Biochemist: The target is the ChsH2 rubredoxin-like zinc ribbon domain-containing protein from Nitrosotenuis: MRFEDELKKGSFIVGRCPKCHITVWPPSDFCTKCFEKLEYSPITQPGVLIEWSSKEGKVFGIVEFEQTVRVIGALAGSPSFNVGQKMIIQECGYENSPIFLFYPDSS

The starting nanobody, numbered sequentially, is: QVQLVESGGGLVQPGGSLRLSCAASGFTFSRRTMSWVRQAPGEGFEWVSSIGRFGRIIDGDSAKGRFTTSRDDAKNTLYLQMSNLQPEDTGVYYCATVNFSIFDGATYSWGQGTQVTVSS

A model of the two together, with the target as the first chain:
Amino acid sequence: MRFEDELKKGSFIVGRCPKCHITVWPPSDFCTKCFEKLEYSPITQPGVLIEWSSKEGKVFGIVEFEQTVRVIGALAGSPSFNVGQKMIIQECGYENSPIFLFYPDSS
Amino acid sequence: QVQLVESGGGLVQPGGSLRLSCAASGFTFSRRTMSWVRQAPGEGFEWVSSIGRFGRIIDGDSAKGRFTTSRDDAKNTLYLQMSNLQPEDTGVYYCATVNFSIFDGATYSWGQGTQVTVSS
């Protein structure tokens, strides 16, 4: 399973070790800790905003999923953001690199 | 060039319904996240809802339970079905499209807006 192709389809897939229970992204075939074969599945829970910045109207943030996977993306849906708030993926993709658009989780 | 033209606004009594439309051109509509944003008189912009290219909808607080966002990619049209309208929903409703990248973040293109007035 190629994670780039899944991102192009709007799916954020991570590797999960059935033995060590760590989450690996970008996913590899085998666990980086114990070499067990990874199981792939999508992120299903909101992420947590770790930091954000706004410069010249461009708003970016780092969002952490499953306490270990940090990704950078564009932030939208609010004029400002709070570190620690929950964020969800509105859209993702892959061009030359992973790209993400995050909105606040107001569930 | 991106063009977004909103329509369907008007005067409605409290509790009433309206359906807004946004006709889009000048970009590949089916590949873009689309959004509704509103501005009440004398206030800032409030995000109403957004819908991604695969149909994922994220509603703002004002839309939950009352407004339904949809898109018709074959017609390059975004819709907002509003129900149980109240005076605080009065404002100009804008259609927006979002472009995002690792370099530029989220950027928006806006329509001219359509006026919604809820008054008895």

Structural biologist: Every structure and effect here is computed from a prediction of the complex, not measured.

Biochemist: The binder's Ala106, in CDR3, grazes target residues including Val59 and Ala74. Does A106D leave affinity intact?

Structural biologist: Yes, predicted affinity is about the same. Aspartate only brushes the target's Glu56 and Gly57, so its charge probably matters little. The working design keeps alanine.

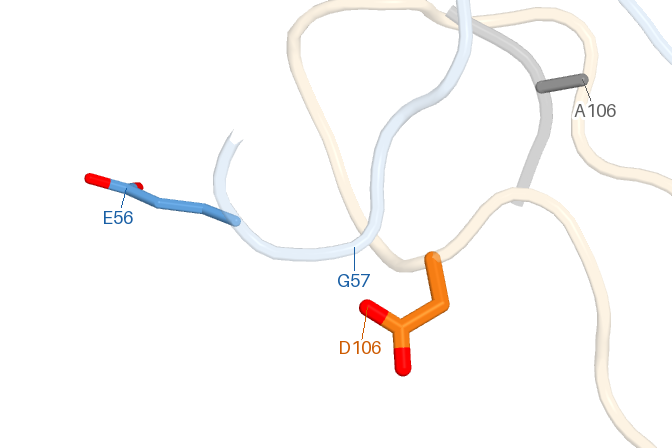
A106D near target Glu56 and Gly57, with the old binder overlaid on the new pose (old side chain gray, new orange, target blue). Each close-up shows one of several predicted models, with close polar atoms joined by dashes; the text counts only contacts that most of the models share.

Biochemist: CDR2's Ile58 rests against the target's Ile88, Gln90 and Tyr103. Would I58L strengthen binding?

Structural biologist: Yes, greatly, in the prediction. Leucine keeps those partners, while binder Trp47 gains target Pro104 and binder Ile102 gains target Ile99. Branching farther from the backbone may fit this largely hydrophobic patch better. I58L enters the working design.

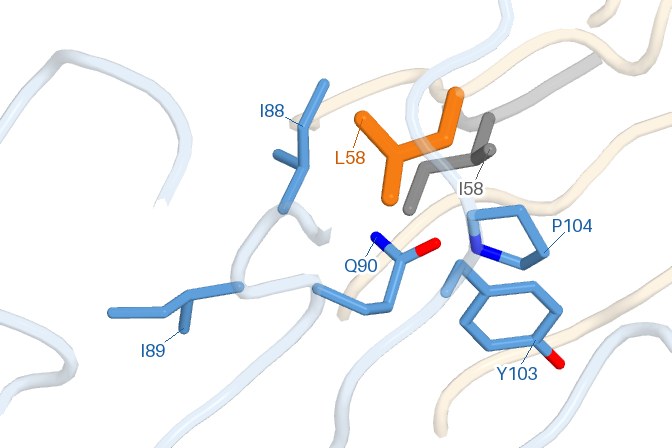
I58L with target Ile88, Gln90 and Tyr103.

Biochemist: Next, R53K with L58N. CDR2's Arg53 forms a salt bridge with target Glu91, and Leu58 covers that patch. Is binding preserved, improved or reduced?

Structural biologist: Sharply reduced, as modelled. Lysine still touches Glu91 but loses the salt bridge. Asparagine hydrogen-bonds to target Ser106 but leaves Ile88 and Gln90, and binder Ser50 loses its bond to Gln90. Either substitution could be responsible.

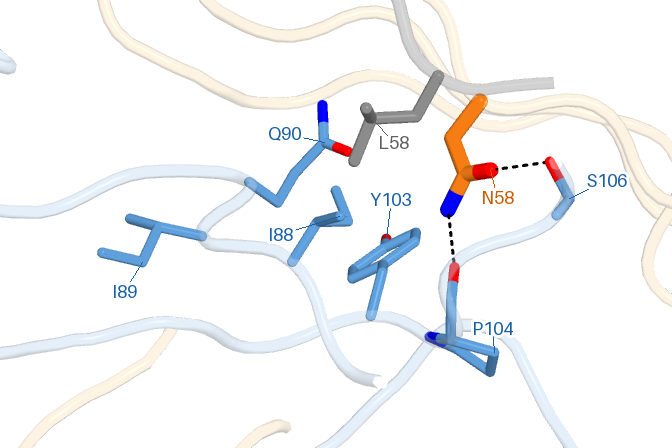
L58N with target Ile88, Gln90, Tyr103 and Ser106.

Biochemist: In CDR3, Phe103 skims the target's Lys58 and Phe60, and Gly105 its Phe60 and Ala74. Does affinity survive F103E with G105Y?

Structural biologist: No, predicted affinity drops steeply. Glutamate finds no stable partner, and tyrosine leans on Lys58. A ring replacing glycine may crowd the loop, though this candidate cannot separate the two effects.

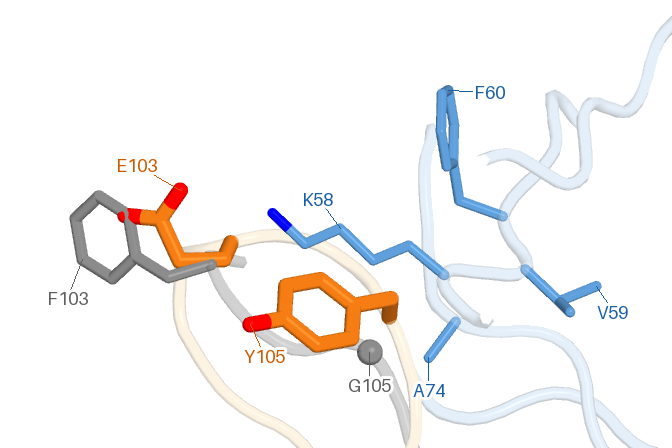
F103E and G105Y with target Lys58, Phe60 and Ala74.

Biochemist: CDR2's Ile51 barely reaches target Gln90, while Phe54 lies on target Lys9 and Gly10. Would I51Y with F54V tighten binding?

Structural biologist: No, it is predicted to weaken greatly, with no reliable pose. Tyrosine might disturb the loop, or valine fall short of the target, but that is speculation.

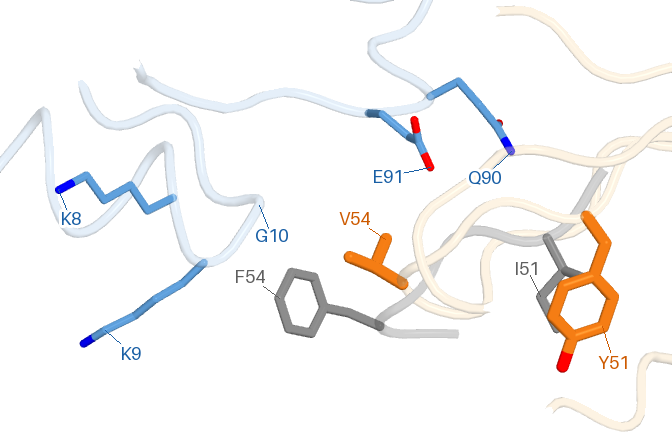
I51Y and F54V with target Lys9, Gly10 and Gln90.

Biochemist: CDR1's Thr33 contacts target Gln90 and Leu101, and CDR3's Tyr108 grazes target Ala76, Gly77 and Tyr103. How does binding fare with T33V and Y108E?

Structural biologist: It improves in the prediction. Valine keeps both partners and also packs against Glu91, glutamate only brushes Tyr103, and binder Arg53 gains a hydrogen bond to the backbone of target Cys92. A methyl replacing a hydroxyl may suit Leu101, but neither substitution can be credited alone. Both join the working design.

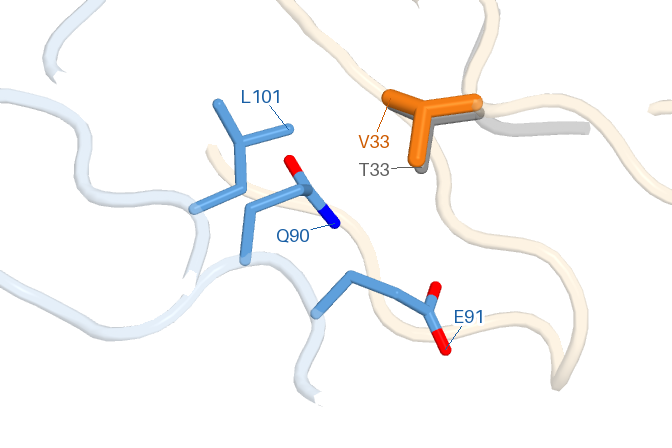
T33V with target Gln90, Glu91 and Leu101.

Biochemist: Does G105L, at the binder glycine beside target Phe60 and Ala74, leave affinity intact?

Structural biologist: No, computed affinity falls a long way. Leucine merely grazes target Lys58. Perhaps there is no room for a side chain, or the loop needs glycine's backbone freedom.

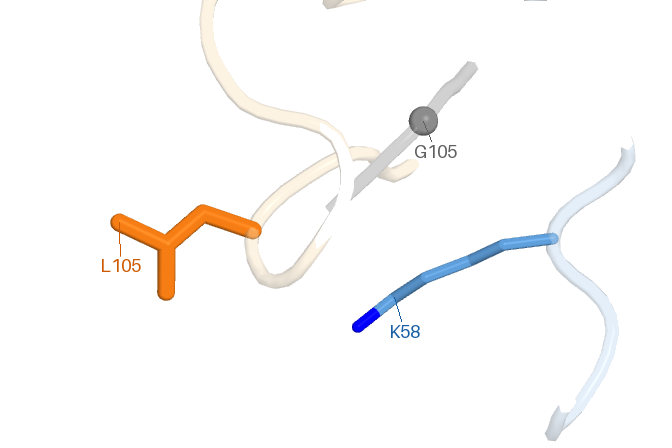
G105L near target Lys58, with the old binder overlaid on the new pose.

Biochemist: The binder's Val33 sits against target Gln90, Glu91 and Leu101. Would V33I bind more strongly?

Structural biologist: No, modelled binding is much weaker, and the pose becomes uncertain. One extra carbon may overfill a site that accommodates threonine or valine.

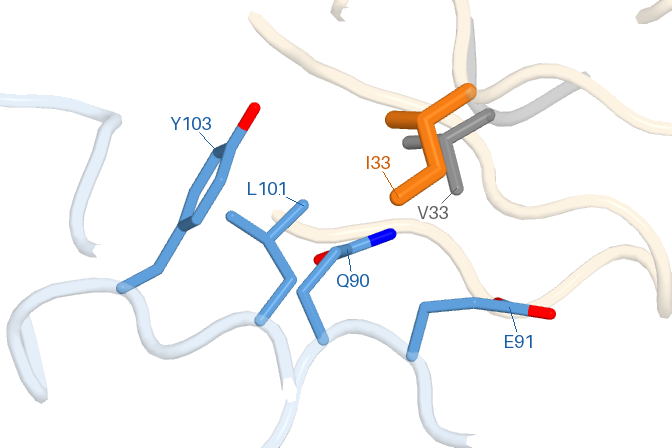
V33I with target Gln90, Glu91 and Leu101.

Biochemist: CDR3's Ile102 touches target Ile99. Does I102W preserve, improve or reduce binding?

Structural biologist: It greatly reduces predicted binding. Tryptophan lies against target Ser97 instead, and the binder's Phe100 loses the target's Phe100. The bulky ring probably rearranges the loop, and new contacts elsewhere do not compensate.

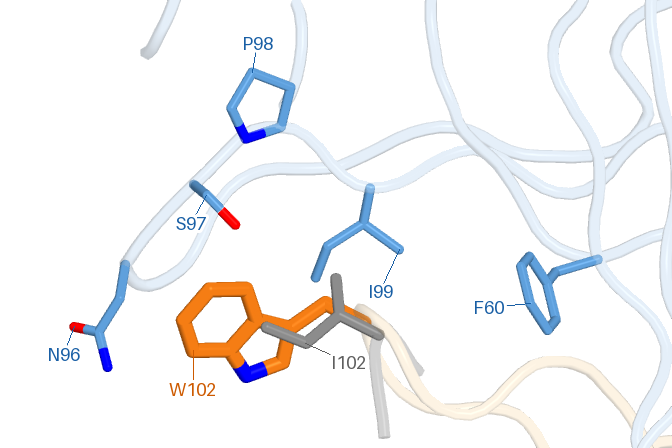
I102W with target Ser97, Pro98 and Ile99.

Biochemist: CDR3's Phe100 spans the target's Glu91, Cys92, Ile99, Phe100 and Leu101, while Ser101 skims its Phe60 and Ile99. Does affinity hold with F100V and S101I?

Structural biologist: No, it is predicted to drop heavily. Valine reaches only target Ala74 and Leu101, and isoleucine meets Lys58. Losing the ring's broad coverage is a plausible cause, though the second substitution clouds that.

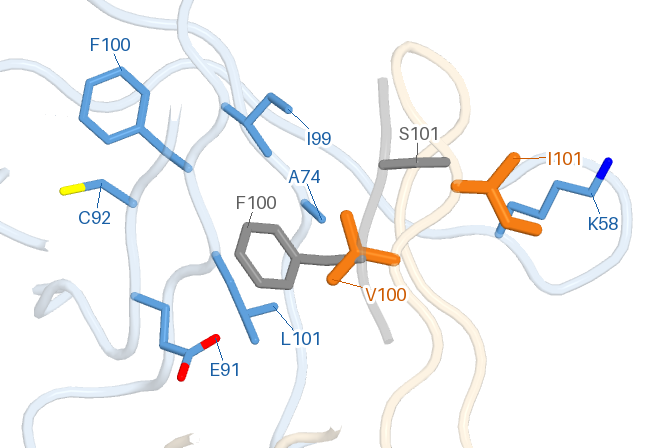
F100V and S101I with target Lys58, Ala74, Ile99 and Leu101.

Biochemist: CDR2's Leu58 contacts target Ile88, Gln90 and Tyr103, and Asp59 grazes target Ser106. Would L58F with D59N strengthen binding?

Structural biologist: No, the prediction is for much weaker binding, without a dependable pose. Phenylalanine may be too large here, but the lost charge could also matter.

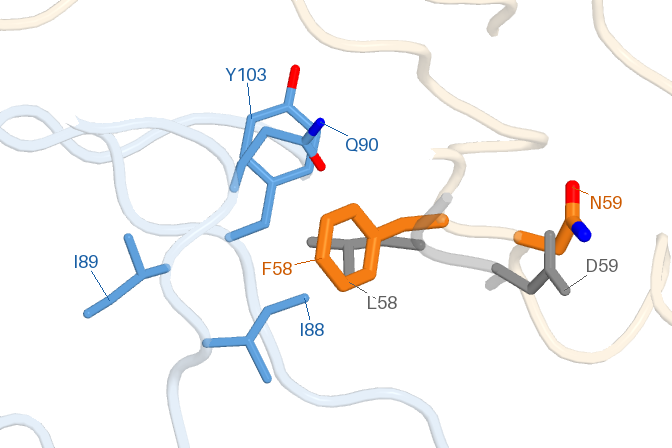
L58F and D59N with target Ile88, Gln90 and Tyr103.

Biochemist: What does F100I alone do to binding, replacing the ring that stretches from target Glu91 to Leu101?

Structural biologist: Modelled binding is greatly reduced. Isoleucine keeps Ile99 and Leu101 but loses the target's Glu91, Cys92 and Phe100. Hydrophobicity alone seems insufficient without the broad, flat ring.

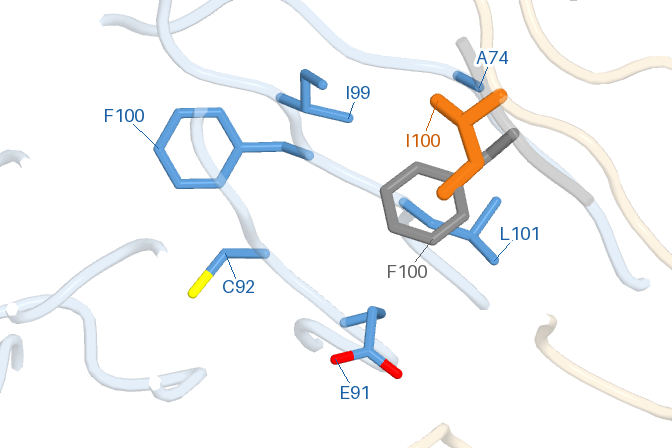
F100I with target Glu91, Cys92, Ile99, Phe100 and Leu101.

Biochemist: CDR2's Ser50 hydrogen-bonds to target Gln90 and touches target Tyr103. The backbone of binder Phe103 bonds to target Lys58. Do S50L and F103L leave affinity intact?

Structural biologist: No, predicted affinity plunges, and no trustworthy pose emerges. Leucine cannot supply serine's hydroxyl bond and may crowd Tyr103, though F103L could contribute.

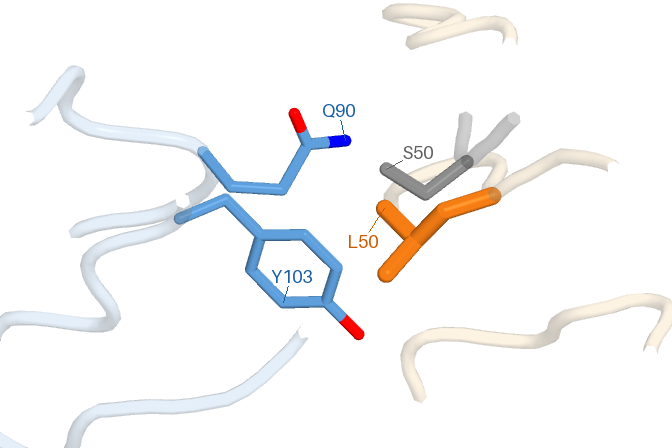
S50L with target Gln90 and Tyr103.

Biochemist: CDR1's Ser35 just brushes target Tyr103, while binder Phe100 covers its broad patch around target Ile99. Would S35G with F100P bind better?

Structural biologist: No, far worse, as computed. Glycine makes no lasting contact, and proline barely reaches Ile99. That fits the other replacements of this ring, although S35G's share is unknown.

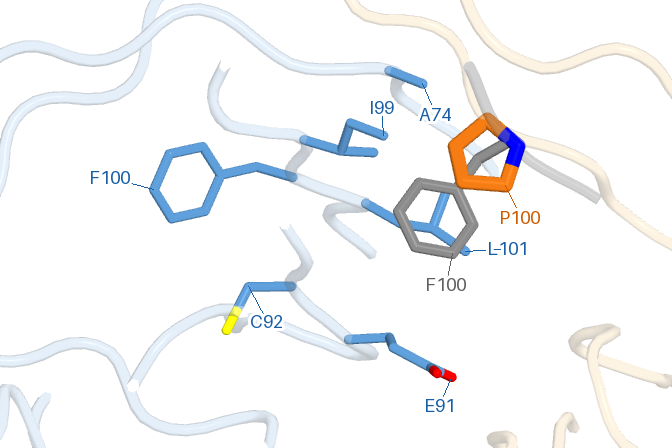
F100P with target Glu91, Cys92, Ile99, Phe100 and Leu101.

Biochemist: With G105D, again beside target Phe60 and Ala74, is binding preserved, improved or reduced?

Structural biologist: Strongly reduced, in the prediction. Aspartate only grazes target Lys58, and binder Asp104 trades its salt bridge with that lysine for a backbone hydrogen bond. Charged, aliphatic and aromatic replacements all accompany large losses, suggesting a need for glycine's size or flexibility.

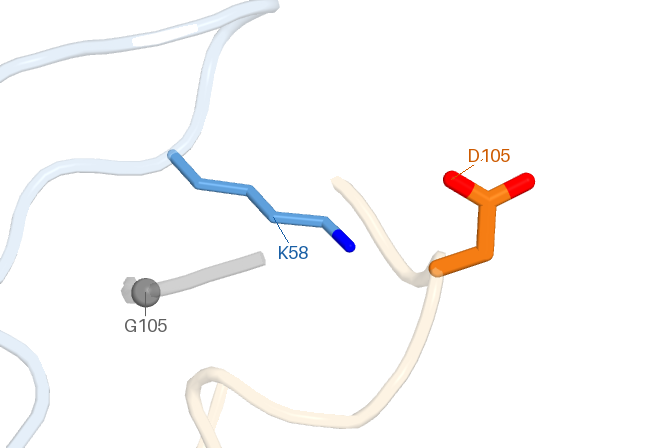
G105D near target Lys58, with the old binder overlaid on the new pose.

Biochemist: Binder Phe103 holds target Lys58 through its backbone. Does F103D leave affinity intact?

Structural biologist: Yes, predicted affinity barely moves. The backbone bond persists, so the ring seems dispensable. That hints that the partner substitutions drove the losses with F103E and F103L. The working design keeps phenylalanine.

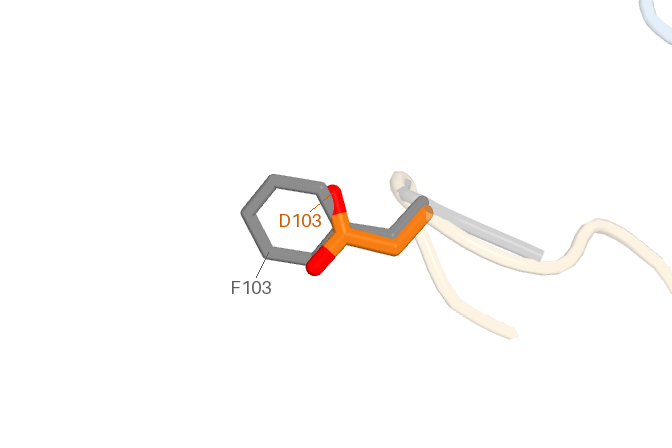
F103D, with no target residue close enough to be drawn.

Biochemist: Binder Leu58 rests on target Ile88, Gln90 and Tyr103. Would L58I, restoring the original residue, strengthen binding now?

Structural biologist: No, it is predicted to weaken greatly. Isoleucine touches the same residues, so the contacts do not explain it, but the preference for leucine holds in both backgrounds.

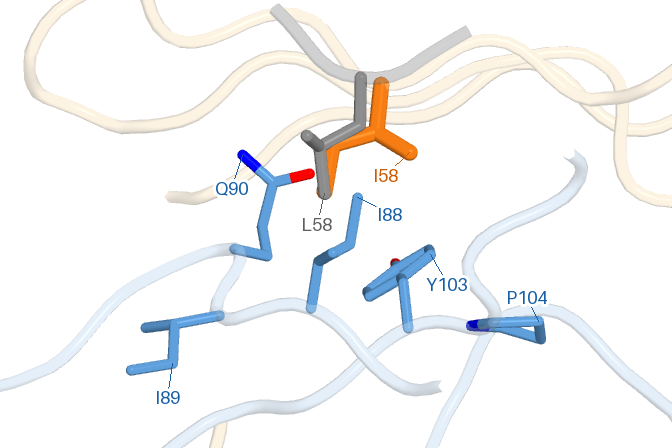
L58I with target Ile88, Gln90 and Tyr103.

Biochemist: Which design is best overall?

Structural biologist: The one carrying T33V, I58L and Y108E, with a confidently modelled interface and far better predicted binding than the start: QVQLVESGGGLVQPGGSLRLSCAASGFTFSRRVMSWVRQAPGEGFEWVSSIGRFGRILDGDSAKGRFTTSRDDAKNTLYLQMSNLQPEDTGVYYCATVNFSIFDGATESWGQGTQVTVSS

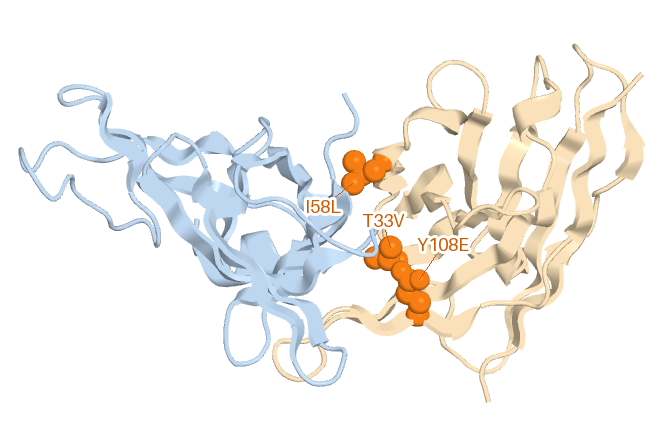
The final complex, target pale blue and binder pale orange, with substituted side chains as orange spheres.

Biochemist: What does this target want from a binder?

Structural biologist: The predictions favor closely fitted side chains over its strands. The best-supported choices are the binder's Leu58 on target Ile88, Gln90 and Tyr103, its Phe100 across the patch around target Ile99 and Leu101, its Ile102 beside that Ile99, and its Gly105. Binder position 33 appears to need something as small as valine.

The favored design also pairs binder Arg53 with target Glu91, binder Asp104 with target Lys58, and binder Ser50 with target Gln90, and lays binder Phe54 on target Lys9 and Gly10, though no candidate changes these residues alone. Binder positions 103 and 106 each tolerate aspartate. The predictions argue against added bulk at 33 or 102, isoleucine at 58, removing the ring at 100, and giving 105 a side chain.